The target was a response regulatory domain-containing protein from Bacteroidota, possibly represented here by a single domain.

Target sequence: MKTIKNMTLIDDDDIFVFLTKKAIESTSLVELIRVFGNGLDAINFLKEHREDLNALPEIILLDLSMPIMDGWQFLDQFTTLAPKIDKKITIYICSSSISPSDVELAKKNNLVSDYIIKPITKEKLIDLLKNIIEEI

Starting minibinder, 68 residues: QKTIEERIEELGEEDLKKLLKKARKKYPDEKELKKKFKEYAGPFFFNEDPEGADEFYEAVVKLFKKRR

The two are predicted to dock like this:
């Protein structure tokens, strides 16, 4: 059975990260989970490893509201970086924001696959993981 | 359905203690911390049972007795 080799959570909420990470681990569908608490650390990691396809994630869960560099700023930086990476990286926004403008901005971004409003259920989490596995 | 004690064992007692220490820096108000913990734990572990999520939070807080 195929698994996701590498998944990244970009989120500064320690409670959400802990519980989501435990839920992901319980599925046995993901081999490695990497966590960043802001967009700057995340984008720097991706830039440093852009030629190391094993280090790069297959999927990113991206929070919008974070210190230092928020989710929109991360997406702006990633838009410039993505053409230089020879790996498909699927991005889901996972945010507490119900703002219609945030949802519409996410729909307009070709790099964003879906906008998920927190909290995420275990069923929804498994569905998005299985969708990625089916594409691999 | 798993008991609260089984859930604590599954998630890791020491990991939960570390989580609460760290989370209190962002959520110093106990009422708000409890709200966030239940909001995220409920859908993952308690299948829309709000009493279960309350009991879980209170059990986790007891692990952290030294802070009280």
């Amino acid at each position: 059975m195929k698994t996701i080799k590498n998944m990244t959570l970009i989120d500064d909420d320690d409670i959400f990260v802990f519980l989501t990470k435990k839920a992901i681990e319980s599925t046995s569908l993901v081999e490695l989970i990497r966590v960043f608490g802001n967009g700057l650390d995340a984008i720097n990691f991706l830039k440093e490893h852009r030629e190391d396809l094993n280090a790069l994630p297959e999927i990113i869960l991206l929070d919008l509201s974070m210190p230092i560099m928020d989710g929109w700023q991360f997406l702006d930086q990633f838009t410039t970086l993505a053409p230089k990476i020879d790996k498909k990286i699927t991005i889901y926004i996972c945010s507490s924001s119900i703002s219609p403008s945030d949802v519409e901005l996410a729909k307009k971004n070709n790099l964003v696959s879906d906008y998920i409003i927190k909290p995420i259920t275990k069923e929804k989490l498994i569905d998005l993981l299985k969708n990625i596995i089916e594409e691999i | 359905q798993k008991t609260i004690e089984e859930r604590i064992e599954e998630l890791g007692e020491e990991d939960l203690k570390k989580l609460l220490k760290k989370a209190r820096k962002k959520y110093p108000d106990e009422k708000e911390l409890k709200k966030k913990f239940k909001e995220y734990a409920g859908p993952f572990f308690f299948n829309e049972d709000p009493e279960g999520a309350d009991e879980f939070y209170e059990a986790v807080v007891k692990l952290f007795k030294k802070r009280r």

The site on the target comprised an acidic stretch (D12, D13, D14), a largely hydrophobic helical surface (I15, F16, F18, L19, A23) bordered by K22, and a neighbouring segment from K118 to K122. The binder engaged it mainly through its second and third helices. All structures and binding effects described here were computed, and none was measured. Each variant was made from, and compared with, the best design so far, termed the reference.

## Variant 1

Binder L19, which lay against target D14, I15 and F18, was changed to F, and binder F45, which grazed target L19, to R. The pair was predicted to be severely damaging. No reliable binding arrangement emerged, so crowding at position 19 could not be distinguished from an unsuitable charge at 45.

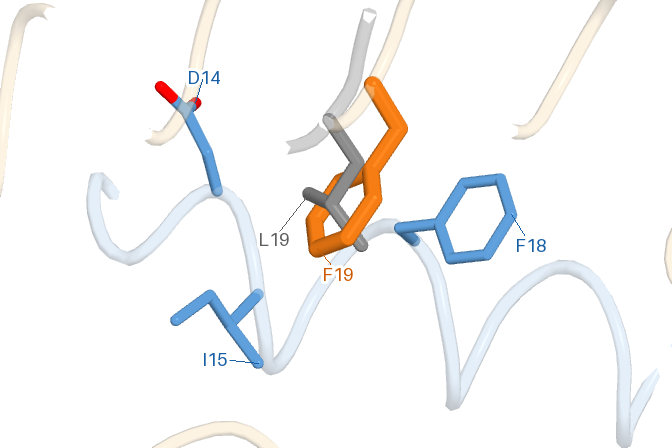
L to F at binder position 19, with the old side chain gray, the new one orange and target D14, I15 and F18 blue. The close-ups each come from a single predicted structure, whose polar contacts are dashed; the text follows the consensus of the predictions, so the two can differ.

## Variant 2

K to F at position 36 replaced a lysine in marginal contact with target I15 and S96. The variant underperformed badly in silico. It could not be placed confidently on the target, and the lysine's sparse contacts did not explain so large an effect.

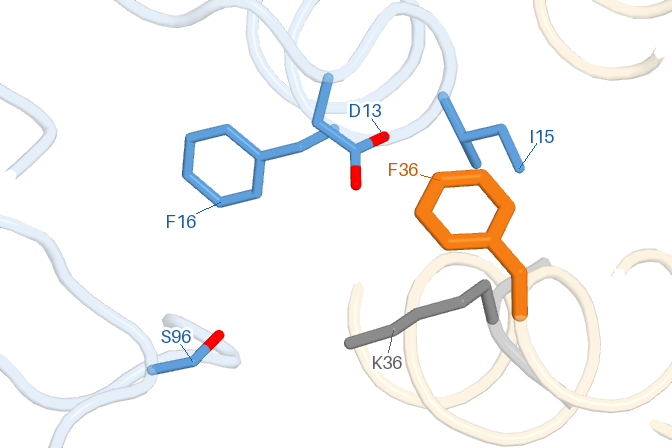
K to F at position 36, overlaid on the earlier pose beside target D13, I15, F16 and S96.

## Variant 3

A to L at position 41 accompanied P to I at position 43. The alanine had brushed target L19, while the proline rested on target P119 and T121. The predicted effect was negative. Binder L41 added no appreciable contact, I43 kept only P119, and binder Y27 lost its hydrogen bond to target D13. New polar contacts elsewhere apparently did not compensate.

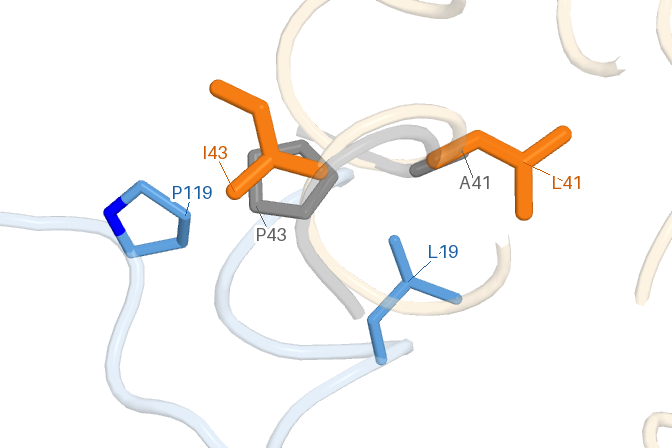
P to I at position 43 and A to L at 41 near target L19 and P119, with the old binder overlaid on the new pose.

## Variant 4

The substitutions were D to A at position 15 and F to L at position 44. The aspartate had touched target F18 and formed a salt bridge with target K22; the phenylalanine had contacted target L19, T20, A23 and I120 through K122. This variant strongly outperformed the starting design in silico and became the reference.

Binder A15 retained the F18 contact, and L44 covered target L19, T20, A23 and I120. Binder L33 now reached target I15, binder Y40 hydrogen-bonded to target D13, and a backbone hydrogen bond joined binder P43 to target K122. The smaller leucine may have let the third helix settle closer, although neither substitution was tested alone.

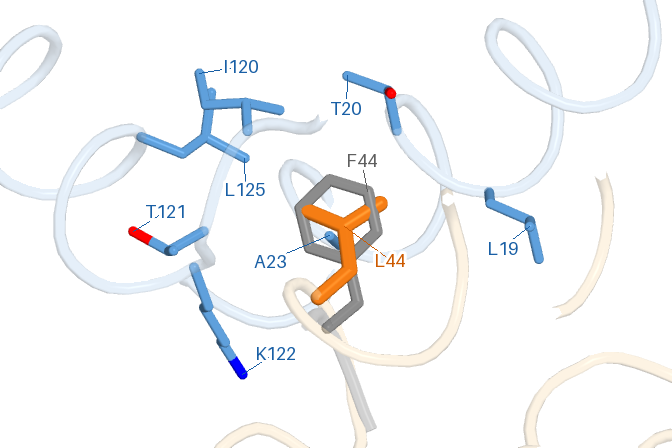
F to L at position 44 among target L19, T20, A23, I120, T121, K122 and L125.

## Variant 5

A to I at position 15 and L to N at position 19 altered two neighbours of target F18, the leucine also touching target D14 and I15. Together they were predicted to be very harmful. Both new residues met F18, but the asparagine lost the other two contacts. A polar amide probably suited this surface poorly, though the bulkier isoleucine may have contributed.

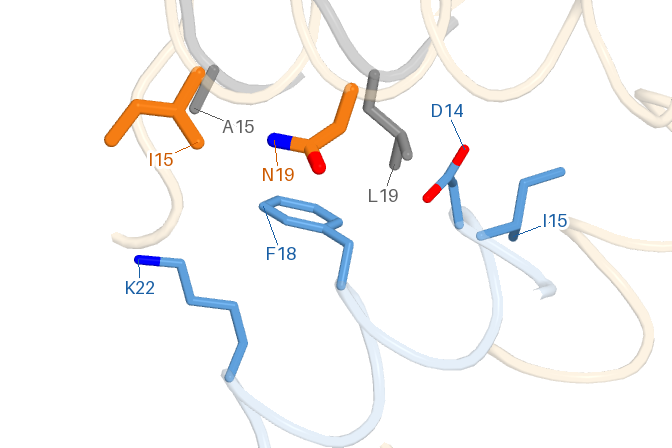
L to N at position 19 and A to I at 15 beside target D14, I15, F18 and K22.

## Variant 6

A to D at position 15, facing target F18, was combined with P to I at position 43, beside target P119 and T121. The combination underperformed in silico. Those contacts survived, but the backbone hydrogen bond to target K122 disappeared, and binder L44 lost target A23 and I120. Both variants bearing I43 had now fared worse, suggesting, without isolating the cause, that a branched side chain fitted awkwardly there.

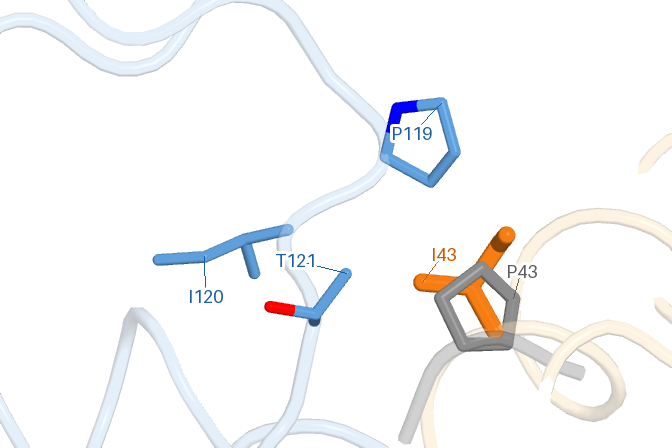
P to I at position 43 beside target P119, I120 and T121.

## Variant 7

L to I at position 19 was paired with Y to L at position 40. The leucine had touched target D14, I15 and F18; the tyrosine had hydrogen-bonded to target D13 and contacted I15, F16 and K118. The change was predicted to be harmful. Binder I19 lost D14, L40 kept only I15 and F16, and binder Y27 disengaged from target D13 and I15. Removing the tyrosine's ring and hydroxyl plausibly disrupted this network.

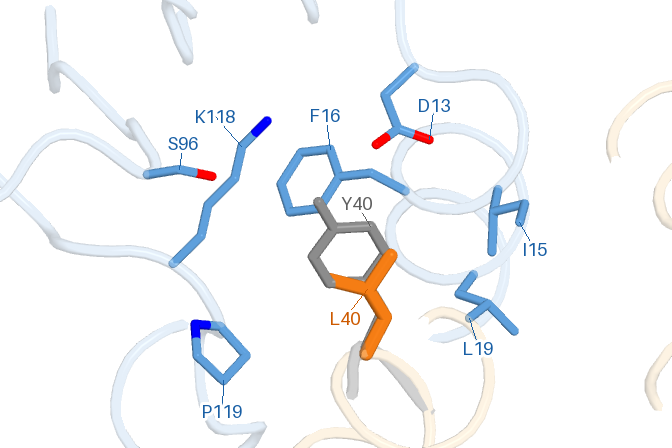
Y to L at position 40 with target residues including D13, I15, F16 and K118.

## Variant 8

L to I at position 19, against target D14, I15 and F18, was next made alone. It was predicted to be tolerated, and the reference was retained. The isoleucine contacted D14 and F18, apparently an adequate aliphatic replacement. This pointed to position 40 as the likelier source of the preceding loss.

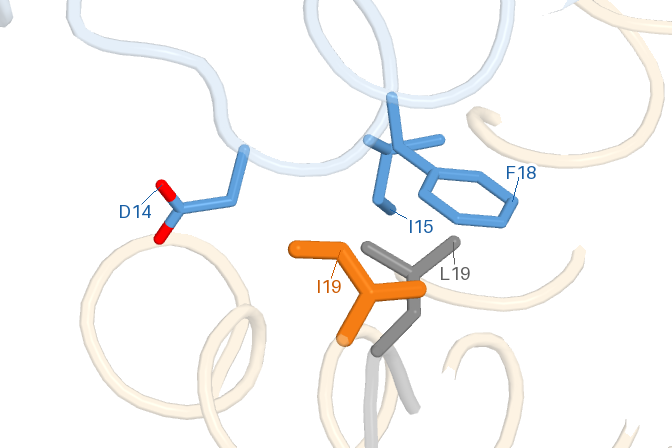
L to I at position 19 beside target D14, I15 and F18.

## Variant 9

R to Y at position 7, which had no persistent target contact, accompanied P to A at position 43, on target P119 and T121. The predicted effect was positive, and both substitutions were carried forward. The alanine preserved these contacts and the backbone bond to target K122, binder E48 gained target T121, and Y7 stayed off the interface. Alanine's preference for helices may have helped, but an effect of Y7 within the binder could not be excluded.

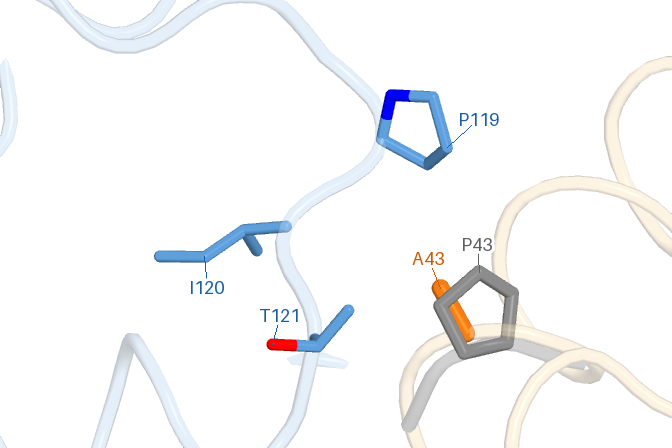
P to A at position 43 beside target P119, I120 and T121.

## Variant 10

K to R at position 22 replaced a lysine salt-bridged to target D14. The predicted effect was neutral, leaving the reference unchanged. The arginine only skimmed target D14 and F18, implying that the bridge contributed little.

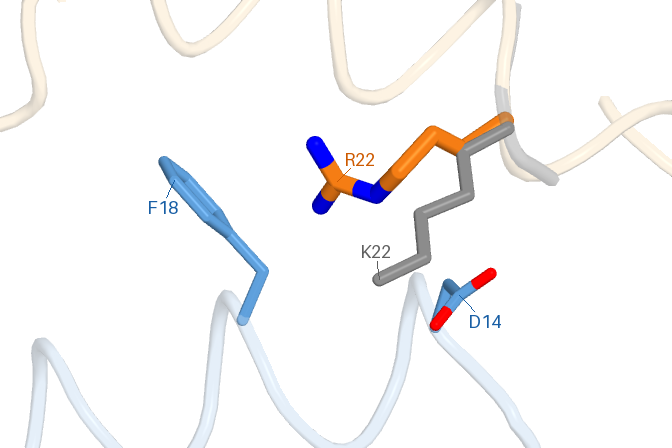
K to R at binder position 22 near target D14 and F18.

## Variant 11

E to L at position 39 removed a charge next to target P119. The substitution was predicted to be harmless but was not adopted. Leucine kept the P119 contact, which apparently did not require a charge, while polar contacts around target D12 and D13 were exchanged.

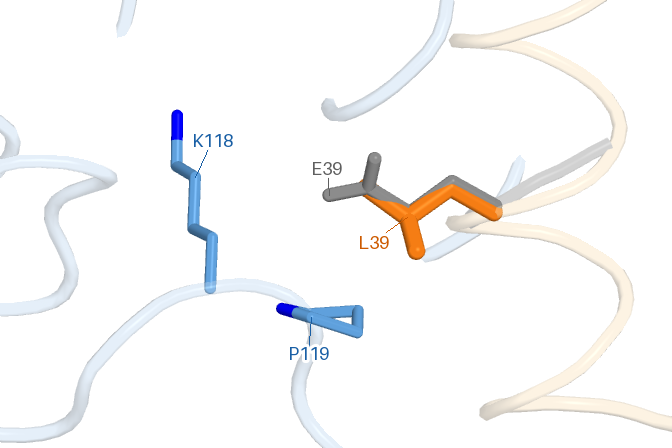
E to L at position 39 beside target K118 and P119.

## Variant 12

L to F at position 11 enlarged a first-helix residue lying against target F18 and K22. It was predicted to be advantageous and entered the reference. The phenylalanine kept both partners, and binder F45 gained contact with target K22. An aromatic ring probably offered more surface to F18 and to the lysine's hydrocarbon stem.

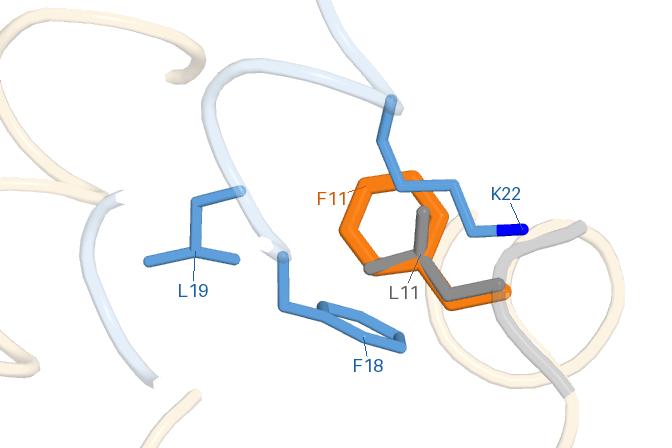
L to F at position 11 beside target F18, L19 and K22.

## Variant 13

K to R was introduced at both positions 22 and 26. Binder K22 had touched target D14, while K26 touched target D13 and formed a salt bridge with D12. The variant performed about as well as the reference in silico and was not kept. The arginines added salt bridges to D14 and D13, whose value may have been offset by the cost of displacing water.

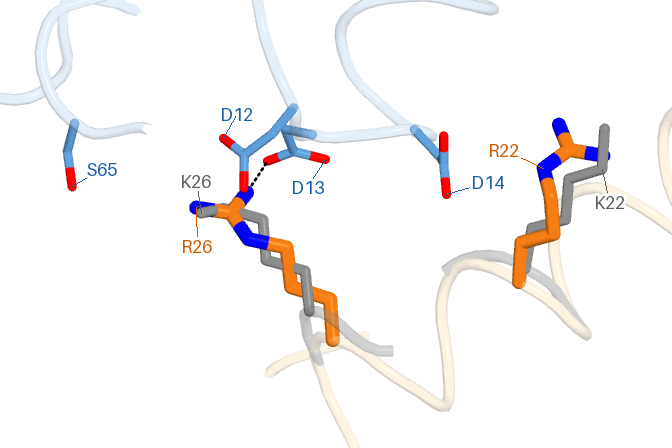
K to R at binder positions 22 and 26 near target D12, D13, D14 and S65.

## Variant 14

K to R at position 26, beside target D12 and D13, was then examined separately. It too was predicted to be harmless, and the reference stood. The arginine bridged both aspartates, again suggesting that extra charge pairing here brought little benefit.

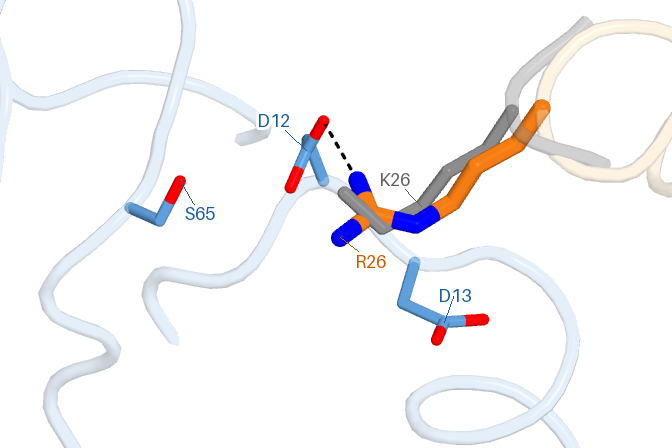
K to R at position 26 near target D12, D13 and S65.

## Variant 15

A to R at position 23 and A to S at position 43 replaced alanines resting, respectively, on target I15 and on target P119 and T121. The predicted effect was strongly negative. Yet the old contacts persisted, R23 formed a salt bridge with target D14, and S43 hydrogen-bonded to the backbone of target I120. The contacts therefore did not explain the loss; burial of polar groups at either position was one possibility.

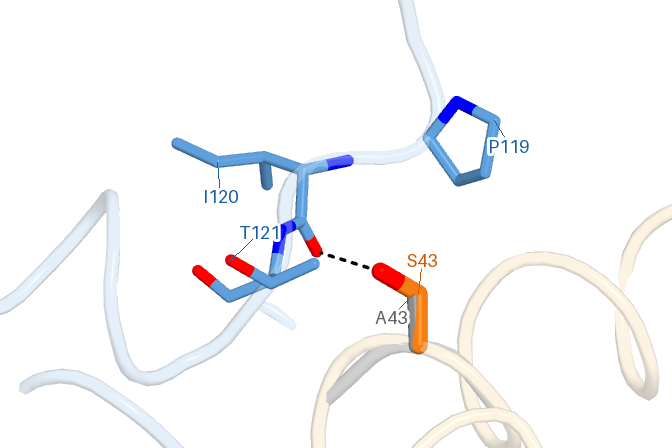
A to S at position 43 beside target P119, I120 and T121.

## Variant 16

D to E at position 54 and Y to F at position 57 changed fourth-helix residues lacking stable target contacts. The pair was predicted to be tolerated but was not retained. Neither new residue engaged the target, consistent with conservative changes away from the interface.

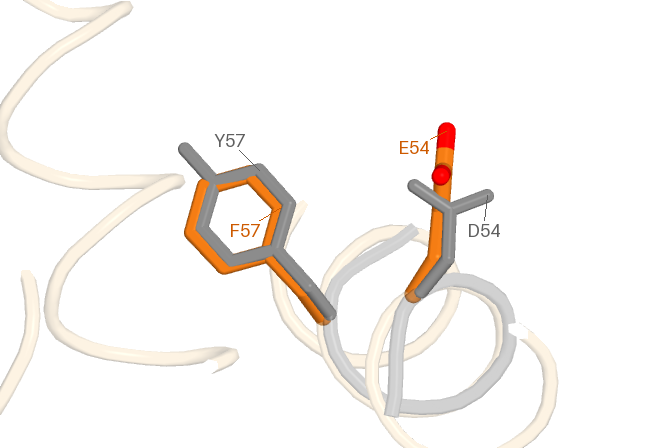
D to E at position 54 and Y to F at 57, with no target residue near enough to be drawn.

## The final design and the target's preferences

The best design was variant 12, which greatly outperformed the start in silico and had a confidently predicted interface. It carried the new residues Y7, F11, A15, A43 and L44.

Final sequence: QKTIEEYIEEFGEEALKKLLKKARKKYPDEKELKKKFKEYAGALFFNEDPEGADEFYEAVVKLFKKRR

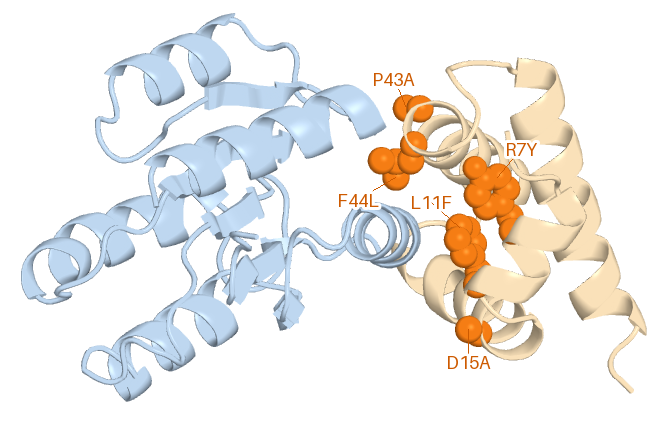
The final complex, with the target pale blue, the binder pale orange and side chains differing from the start as orange spheres.

The predictions favored hydrophobic coverage of the target's helical surface. Target F18 was surrounded by binder F11, A15, L16 and L19, with an aromatic ring preferred at 11 and either leucine or isoleucine accepted at 19. Target I15 was covered by binder A23, Y27, L33, F37 and Y40, and both tyrosines hydrogen-bonded to target D13. Binder L44 and F45 covered target L19 and A23, while binder A43 lay on target P119 and T121 and bonded to the backbone of K122. The apparent preference for smaller residues at 15, 43 and 44 rested on paired substitutions.

The predictions disfavored phenylalanine at binder position 36, as well as combinations that removed Y40, placed isoleucine at 43, put asparagine or phenylalanine at 19, or made positions 23, 43 or 45 polar. Additional salt bridges to the acidic stretch brought no predicted gain. Overall, the models favored closely fitted nonpolar side chains, with the tyrosine and backbone hydrogen bonds preserved around them.